Scientist: The target is a nuclear transport factor 2 family protein from Nocardia tengchongensis. Its site is an exposed beta strand with neighboring helices and loops, and the binder is a 69-residue miniprotein.

Target sequence: MASTIRFIADSPLAVRGLTIWAAAFPQRLNLRVYFRSPNLECMASADQITAVMHEYLDAINSGDNLAVLRLFAADATVEDPVGSETKSAYEFFAAPFPSRPRLELVSPVSATDDGSAAAMAFTLRMMLHGRPATIDVVDVMRFDRAGNIIQMRAHWGSTNITLSGADSITETGSTEPHETARTTV

Starting binder: SFVAGMSPAELARAVKRLLEDLFRDLGVPAAIPITEDNEVIVHFDARDDDQGEEVQRIVGETVEEFLSQ

Here is the predicted structure of the unmutated complex.
């Protein structure tokens, strides 16, 4: 049986610098091929990179890994949290989040006039082990001249995590005398 | 053909490896994630739009040749 590859340009607009190719194969392979090319006539501005920071939040909140990856240069790096192993952005964002995180900006985005860097503070809400959790994060990003993210450094640690009931002494469990609420025998 | 016996996940991983080798040979930076529905997504940085379109064609031809085996 002959296979037919159909290529469709989904977003050919030069302003965004992204061309989309999609193909479907009879053997249940879906292949999408996107590229970005630099617009050397258009340098990033503070307004442009501020918009990218908002797009990042929106893409994560929508669960759209493709939208997230489109914001990053192909060789972009992520350090999350700062102090951990640096990964490529595409490796870091390749898997869906185990629970749907909700990111909420807590202050205006800060951006440099030359469009080279921006920072934002947000609260990440998710479920950890069936318990609601929040993480207070500061992301600091660097941008290339076209406004693509080339580096993301996420600043947070254990002091930034709040679990529902995290201050409860019941989590010291093995030190409590047990006639527990779960004794049913 | 060899590919006819692959699961969707096996096929996606095989195509990913094939394309990683291709982009390395081309000297073109790329990321090739696989979605949870076994869709292969290729993101690459092209020097210009002409190179981008040419690489897209090469990818399509390379994958079609592989699937025909």
């Amino acid at each position: 049986m002959a296979s037919t590859i159909r290529f469709i340009a989904d977003s050919p607009l030069a302003v965004r610098g992204l061309t989309i190719w999609a193909a479907a194969f009879p053997q249940r392979l879906n292949l999408r091929v996107y590229f970005r090319s630099p617009n050397l006539e258009c340098m990033a501005s503070a307004d442009q990179i501020t918009a990218v920071m908002h797009e990042y939040l929106d893409a994560i909140n929508s669960g759209d890994n493709l939208a997230v990856l489109r914001l990053f240069a192909a060789d972009a790096t992520v350090e999350d949290p700062v102090g951990s192993e640096t990964k490529s952005a595409y490796e870091f964002f390749a898997a869906p989040f185990p629970s749907r995180p909700r990111l909420e900006l807590v202050s205006p985005v800060s951006a440099t006039d030359d469009g080279s860097a921006a920072a934002m503070a947000f609260t990440l809400r998710m479920m950890l082990h069936g318990r609601p959790a929040t993480i207070d994060v500061v992301d600091v990003m660097r941008f290339d001249r076209a406004g693509n993210i080339i580096q993301m450094r996420a600043h947070w640690g254990s002091t930034n995590i709040t679990l529902s009931g995290a201050d409860s002494i019941t989590e010291t469990g093995s030190t409590e005398p047990h006639e527990t609420a779960r004794t049913t025998v | 053909s060899f590919v006819a016996g692959m699961s969707p996940a096996e096929l996606a991983r095989a195509v990913k490896r094939l394309l990683e080798d291709l982009f390395r040979d081309l000297g073109v930076p790329a990321a090739i994630p696989i979605t949870e529905d076994n869709e292969v997504i290729v993101h690459f940085d092209a020097r210009d739009d002409d190179q981008g379109e040419e690489v897209q064609r090469i990818v399509g031809e390379t994958v079609e040749e592989f699937l025909s085996q």

How do they meet?

Colleague: The binder's second strand pairs with target Asn30 to Arg36, while its helices cover target Leu29, Leu31 and Phe35. Every structure and change in binding here is computed, not measured. Each trial mutates the reference, meaning the best binder so far.

Scientist: What does p.Leu19Arg/p.Glu39Leu/p.Val63Ala do?

Colleague: Predicted binding is greatly reduced. In the reference, binder helix residues Leu19 and Val63 lie against target Leu31, and binder Glu39, on the pairing strand, forms a salt bridge with target Arg32. The variant cannot be placed reliably. Arginine may fit poorly in Leu19's nonpolar surroundings, but no mutation is isolated.

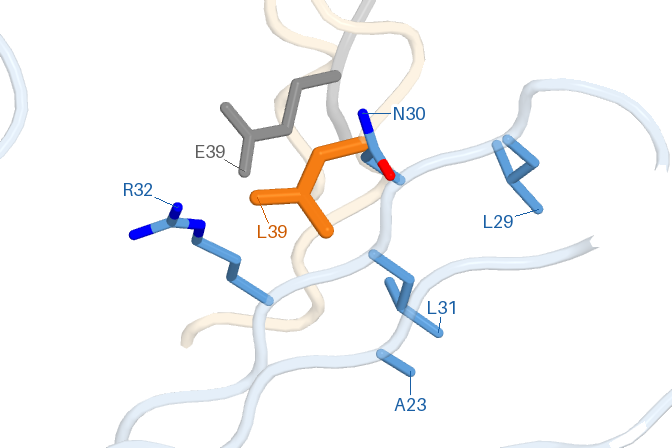
Binder p.Glu39Leu is overlaid on the reference pose, with the old side chain gray, the new one orange, and target residues including Asn30 and Arg32 blue. In every panel, a dashed line is a polar contact in that particular model; a bond that most other predictions lack is treated as absent in the text.

Scientist: And p.Val63Ala/p.Leu67Ile, in the second helix?

Colleague: Predicted binding is essentially unchanged, so the reference stays. Binder Ala63 only grazes target Leu31, Ile67 keeps leucine's contact with target Leu29, and the backbone of binder Met6 gains a hydrogen bond to target Gln27. This suggests Ala63 alone does not explain the previous trial.

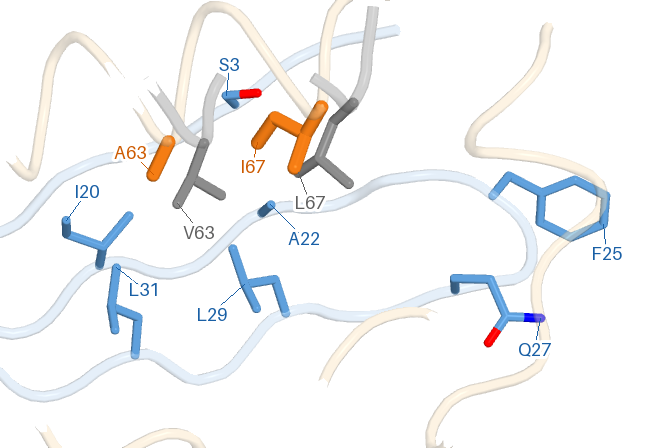
Binder p.Val63Ala/p.Leu67Ile is shown with target Phe25, Gln27, Leu29 and Leu31.

Scientist: What about p.Ala12Ser/p.Glu39Gln?

Colleague: It comes out about level in the prediction and is not kept. Binder Ser12, in the first helix, brushes target Leu29, where alanine has no lasting contact. Binder Gln39 trades the salt bridge for a hydrogen bond to target Asn30, so the charge seems dispensable.

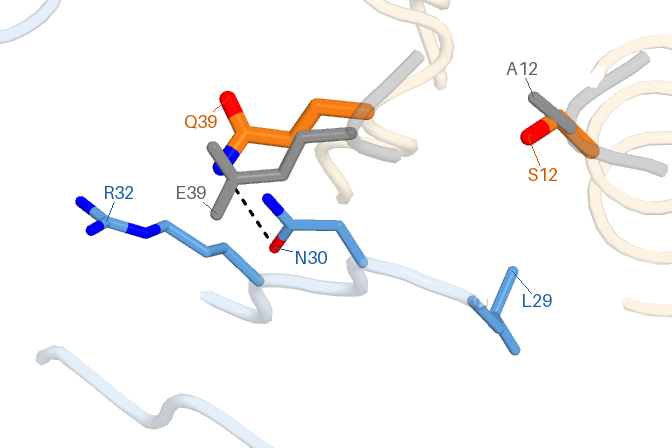
Binder p.Ala12Ser/p.Glu39Gln appears with target Leu29, Asn30 and Arg32.

Scientist: How does p.His43Arg/p.Asp50Glu fare?

Colleague: Predicted binding is again about unchanged, and the reference stands. On the pairing strand, binder His43 rests against target Tyr34, Leu69, Arg70 and Tyr90. Arginine adds hydrogen bonds to the backbone of target Leu69, Arg70 and Phe72, but approaches target Arg36, whose like charge may cancel the gain. Binder position 50 makes no persistent contact either way.

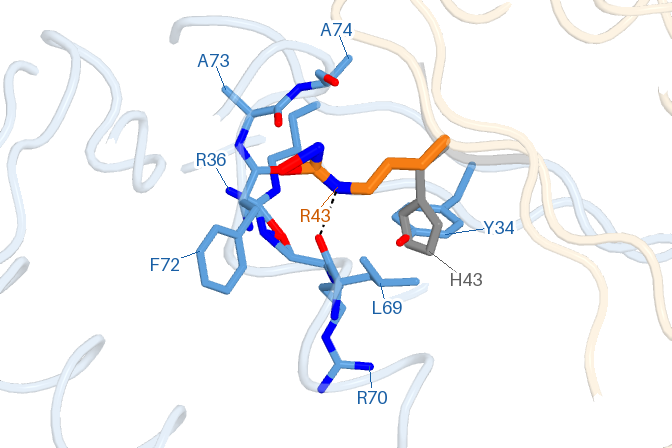
Binder p.His43Arg is shown among target Tyr34, Arg36, Leu69, Arg70 and Phe72.

Scientist: And p.Glu39Trp/p.Val40Glu?

Colleague: The calculation disfavors it and gives no dependable pose. Binder Val40 normally pairs its backbone with target Asn30 and Arg32 and covers target Leu31. Glutamate would put a charge against that leucine, though the bulky tryptophan may also contribute.

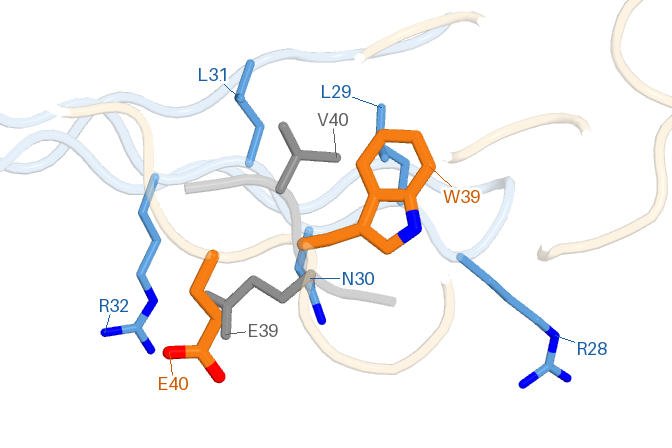
Binder p.Glu39Trp/p.Val40Glu is overlaid on the reference pose beside target Asn30, Leu31 and Arg32.

Scientist: What happens with p.Phe44Leu/p.Gln56Arg?

Colleague: It is a much poorer predicted binder, with an uncertain placement. In the reference, binder Phe44 lies across target Val33, Tyr34 and Phe35, while binder Gln56 reaches from the second helix to hydrogen-bond with the backbone of target Val33. Losing the ring or adding a long, charged side chain could spoil this largely nonpolar patch.

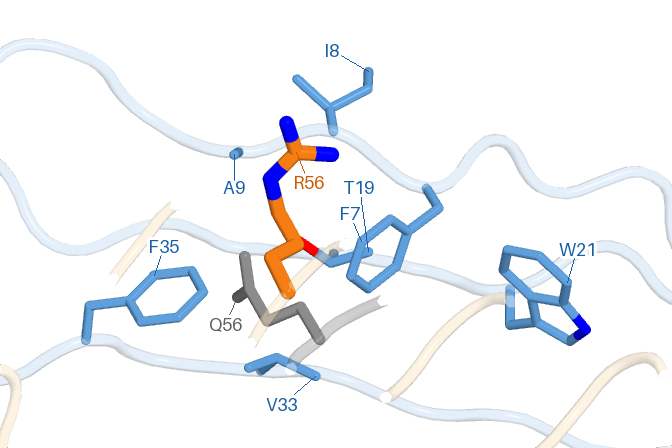
Binder p.Gln56Arg appears with target Trp21, Val33 and Phe35.

Scientist: And the loop mutations p.Pro29Val/p.Ala46Met?

Colleague: They are expected to hurt badly, and no trustworthy complex emerges. Binder Pro29 only skims target Ala74, whereas binder Ala46 sits against target Phe35 and pairs with the backbone of target Arg36. Methionine may be too large there, or losing proline may loosen the other loop.

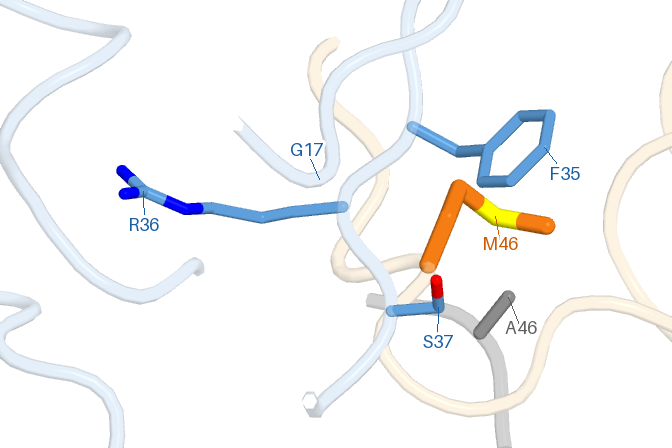
Binder p.Ala46Met is overlaid on the reference pose near target Phe35, Arg36 and Ser37.

Scientist: What about p.His43Lys/p.Ala46Pro?

Colleague: Predicted binding is improved, and this becomes the reference. Binder Lys43 keeps the contact with target Tyr34 and hydrogen-bonds to the backbone of target Phe72, without arginine's close approach to target Arg36. Binder Pro46 nestles against target Phe35, Arg36 and Ser37, although the backbone bonds to Arg36 disappear. Proline may stiffen the loop, but either mutation could be responsible.

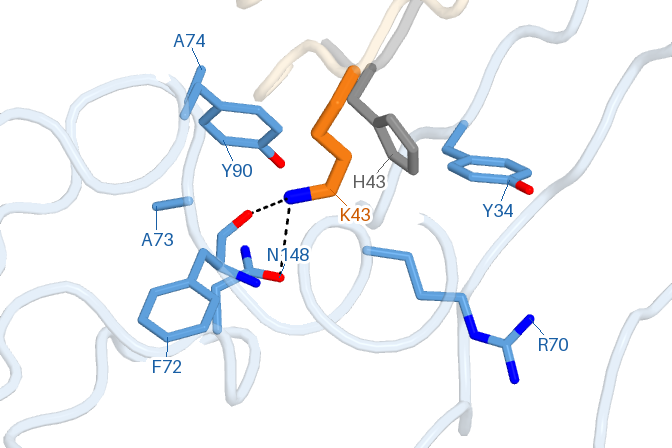
Binder p.His43Lys is shown with target Tyr34, Arg70, Phe72 and Asn148.

Scientist: How does p.Pro46Val/p.Glu53Asp compare?

Colleague: It falls far behind in the prediction, with no reliable pose. Valine gives up the ring that binder Pro46 sets against target Phe35, and perhaps the loop's shape with it. Binder Glu53 hardly reaches that phenylalanine, but aspartate could destabilize the second helix.

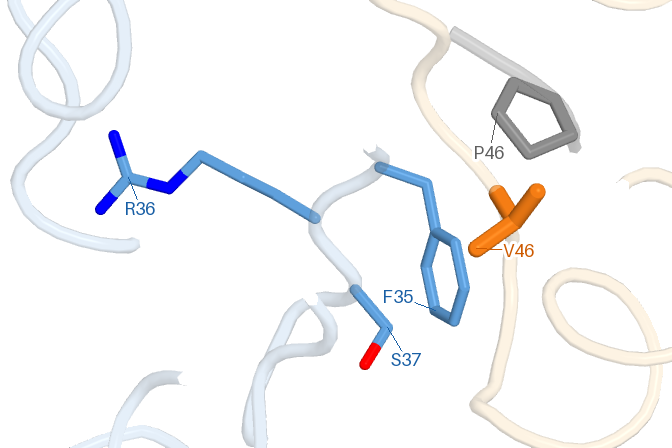
Binder p.Pro46Val appears beside target Phe35, Arg36 and Ser37.

Scientist: And p.Glu53Ser/p.Val59Thr?

Colleague: Predicted binding is sharply reduced, and the placement is uncertain. Both original helix residues touch the target only lightly, binder Glu53 at target Phe35 and binder Val59 at target Leu31 and Val33. Those contacts do not explain so large a loss.

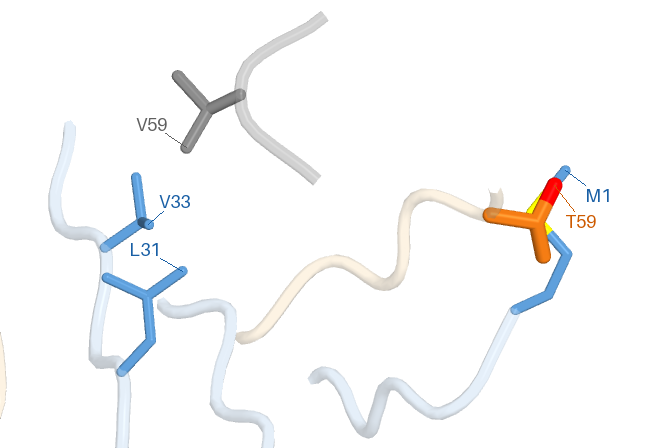
Binder p.Val59Thr is overlaid on the reference pose near target Leu31 and Val33.

Scientist: What does p.Ile41Tyr/p.Glu53Pro do?

Colleague: It is strongly favored by the calculation, and both mutations carry forward. On the pairing strand, binder Tyr41 meets target Tyr34 and Leu66, as isoleucine does, but offers a broader aromatic face. Binder Pro53 sits more firmly on target Phe35 than glutamate. Better nonpolar packing at either position may outweigh the binder loop's lost hydrogen bonds to target Ser37.

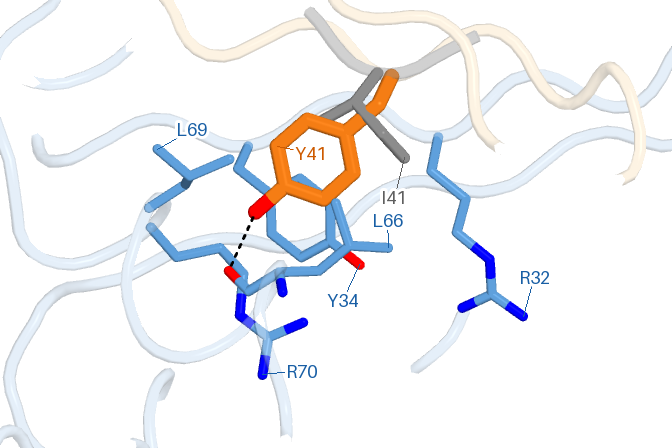
Binder p.Ile41Tyr is shown with target Arg32, Tyr34 and Leu66.

Scientist: And p.Gln56Thr/p.Glu64Lys, in the second helix?

Colleague: That is a poorer predicted binder. Binder position 56 shifts from target Trp21 and Phe35 to Val33, and position 64 from target Ser3 and Phe25 to Ile5. Binder Glu39 also loses its salt bridge. Leaving those aromatic residues may matter, but the two effects cannot be separated.

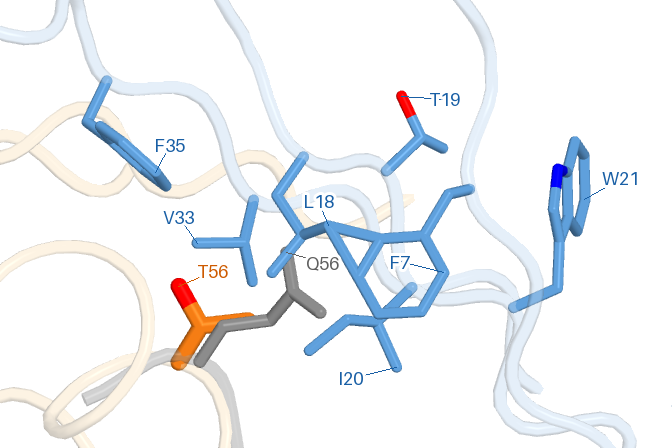
Binder p.Gln56Thr appears with target Trp21, Val33 and Phe35.

Scientist: What about p.Leu19Met/p.Glu39Trp?

Colleague: The calculation strongly disfavors it. Binder Met19 loses leucine's faint contact with target Leu31, and binder Trp39 stays against target Asn30 without bridging to target Arg32. Since glutamine is tolerated without that bridge, tryptophan's bulk or disturbed packing around the first helix seems a likelier cause.

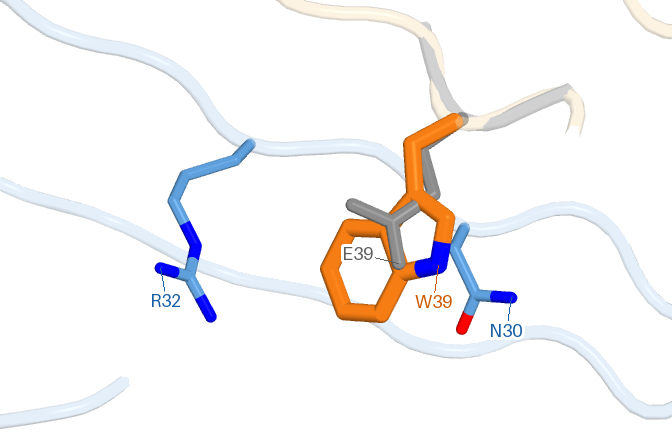
Binder p.Glu39Trp is shown beside target Asn30 and Arg32.

Scientist: How does p.Pro33Val/p.Asp49Pro/p.Gln56Thr fare?

Colleague: It comes out ahead in the prediction and becomes the reference. In the first strand, binder Val33 keeps proline's contact with target Tyr90 and adds target Leu66. Binder Pro49 settles on target Leu40, where aspartate only skims the adjacent loop. Binder Thr56 retains target Trp21 but leaves Phe35. The new nonpolar contacts plausibly help, even as binder Glu39 loses its salt bridge. Threonine appears in both a gain and a loss, so its own effect is unclear.

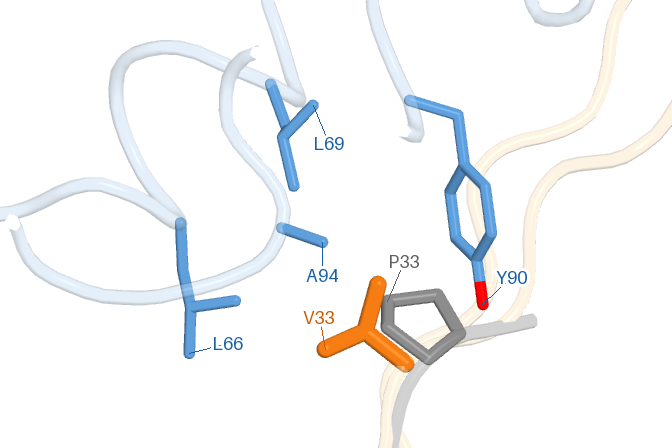
Binder p.Pro33Val appears with target Leu66, Leu69, Tyr90 and Ala94.

Scientist: And p.Phe44Tyr/p.Leu67Phe?

Colleague: Predicted binding is greatly reduced, with no credible pose. In the reference, binder Phe44 fits against target Val33 and Phe35, and binder Leu67 against target Phe25, Gln27 and Leu29. A buried hydroxyl at the former or an oversized ring at the latter could disrupt the fit.

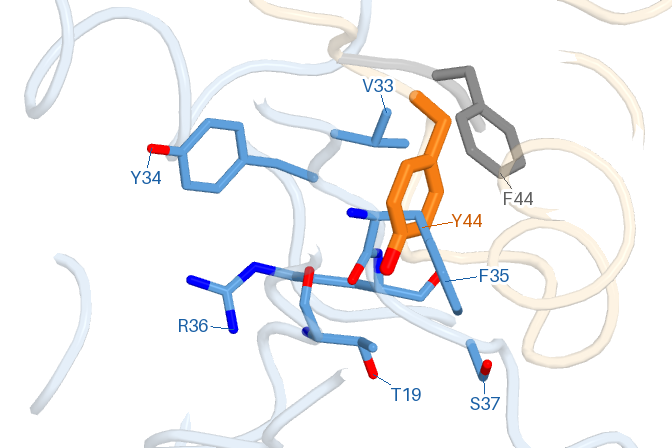
Binder p.Phe44Tyr is overlaid on the reference pose near target Val33, Tyr34 and Phe35.

Scientist: Which design is best overall?

Colleague: The one carrying p.Pro33Val/p.Ile41Tyr/p.His43Lys/p.Ala46Pro/p.Asp49Pro/p.Glu53Pro/p.Gln56Thr. It is a far better predicted binder than the start, with a confidently modelled interface.

Its sequence: SFVAGMSPAELARAVKRLLEDLFRDLGVPAAIVITEDNEVYVKFDPRDPDQGPEVTRIVGETVEEFLSQ

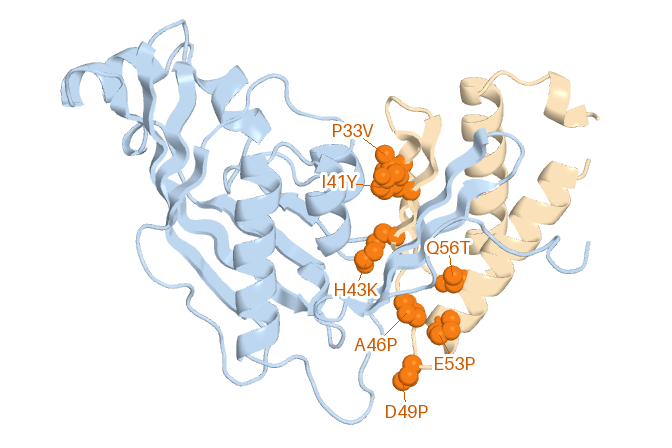
The whole final complex shows the target in pale blue and the binder in pale orange, with side chains that differ from the start as orange spheres.

Scientist: What does this target want from a binder?

Colleague: The predictions favor a paired strand, with binder Val40, Val42 and Phe44 laying nonpolar side chains over target Leu31, Val33 and Phe35. On its other face, they favor aromatic binder Tyr41 by target Tyr34 and Leu66, and binder Lys43 donating hydrogen bonds to target Asn148 and the backbone of target Phe72.

Around that strand, the favored designs use compact nonpolar residues: binder Pro46 and Pro53 on target Phe35, Pro49 on target Leu40, Val33 on target Leu66 and Tyr90, and an aliphatic residue at 67 on target Leu29. The salt bridge to target Arg32 appears optional.

Because the mutations come in groups, the warnings are tentative. The predictions argue against charge at binder position 40, large hydrophobic residues at 39, methionine or valine at 46, small polar residues at 53 or 59, and replacing binder Leu19 or Phe44.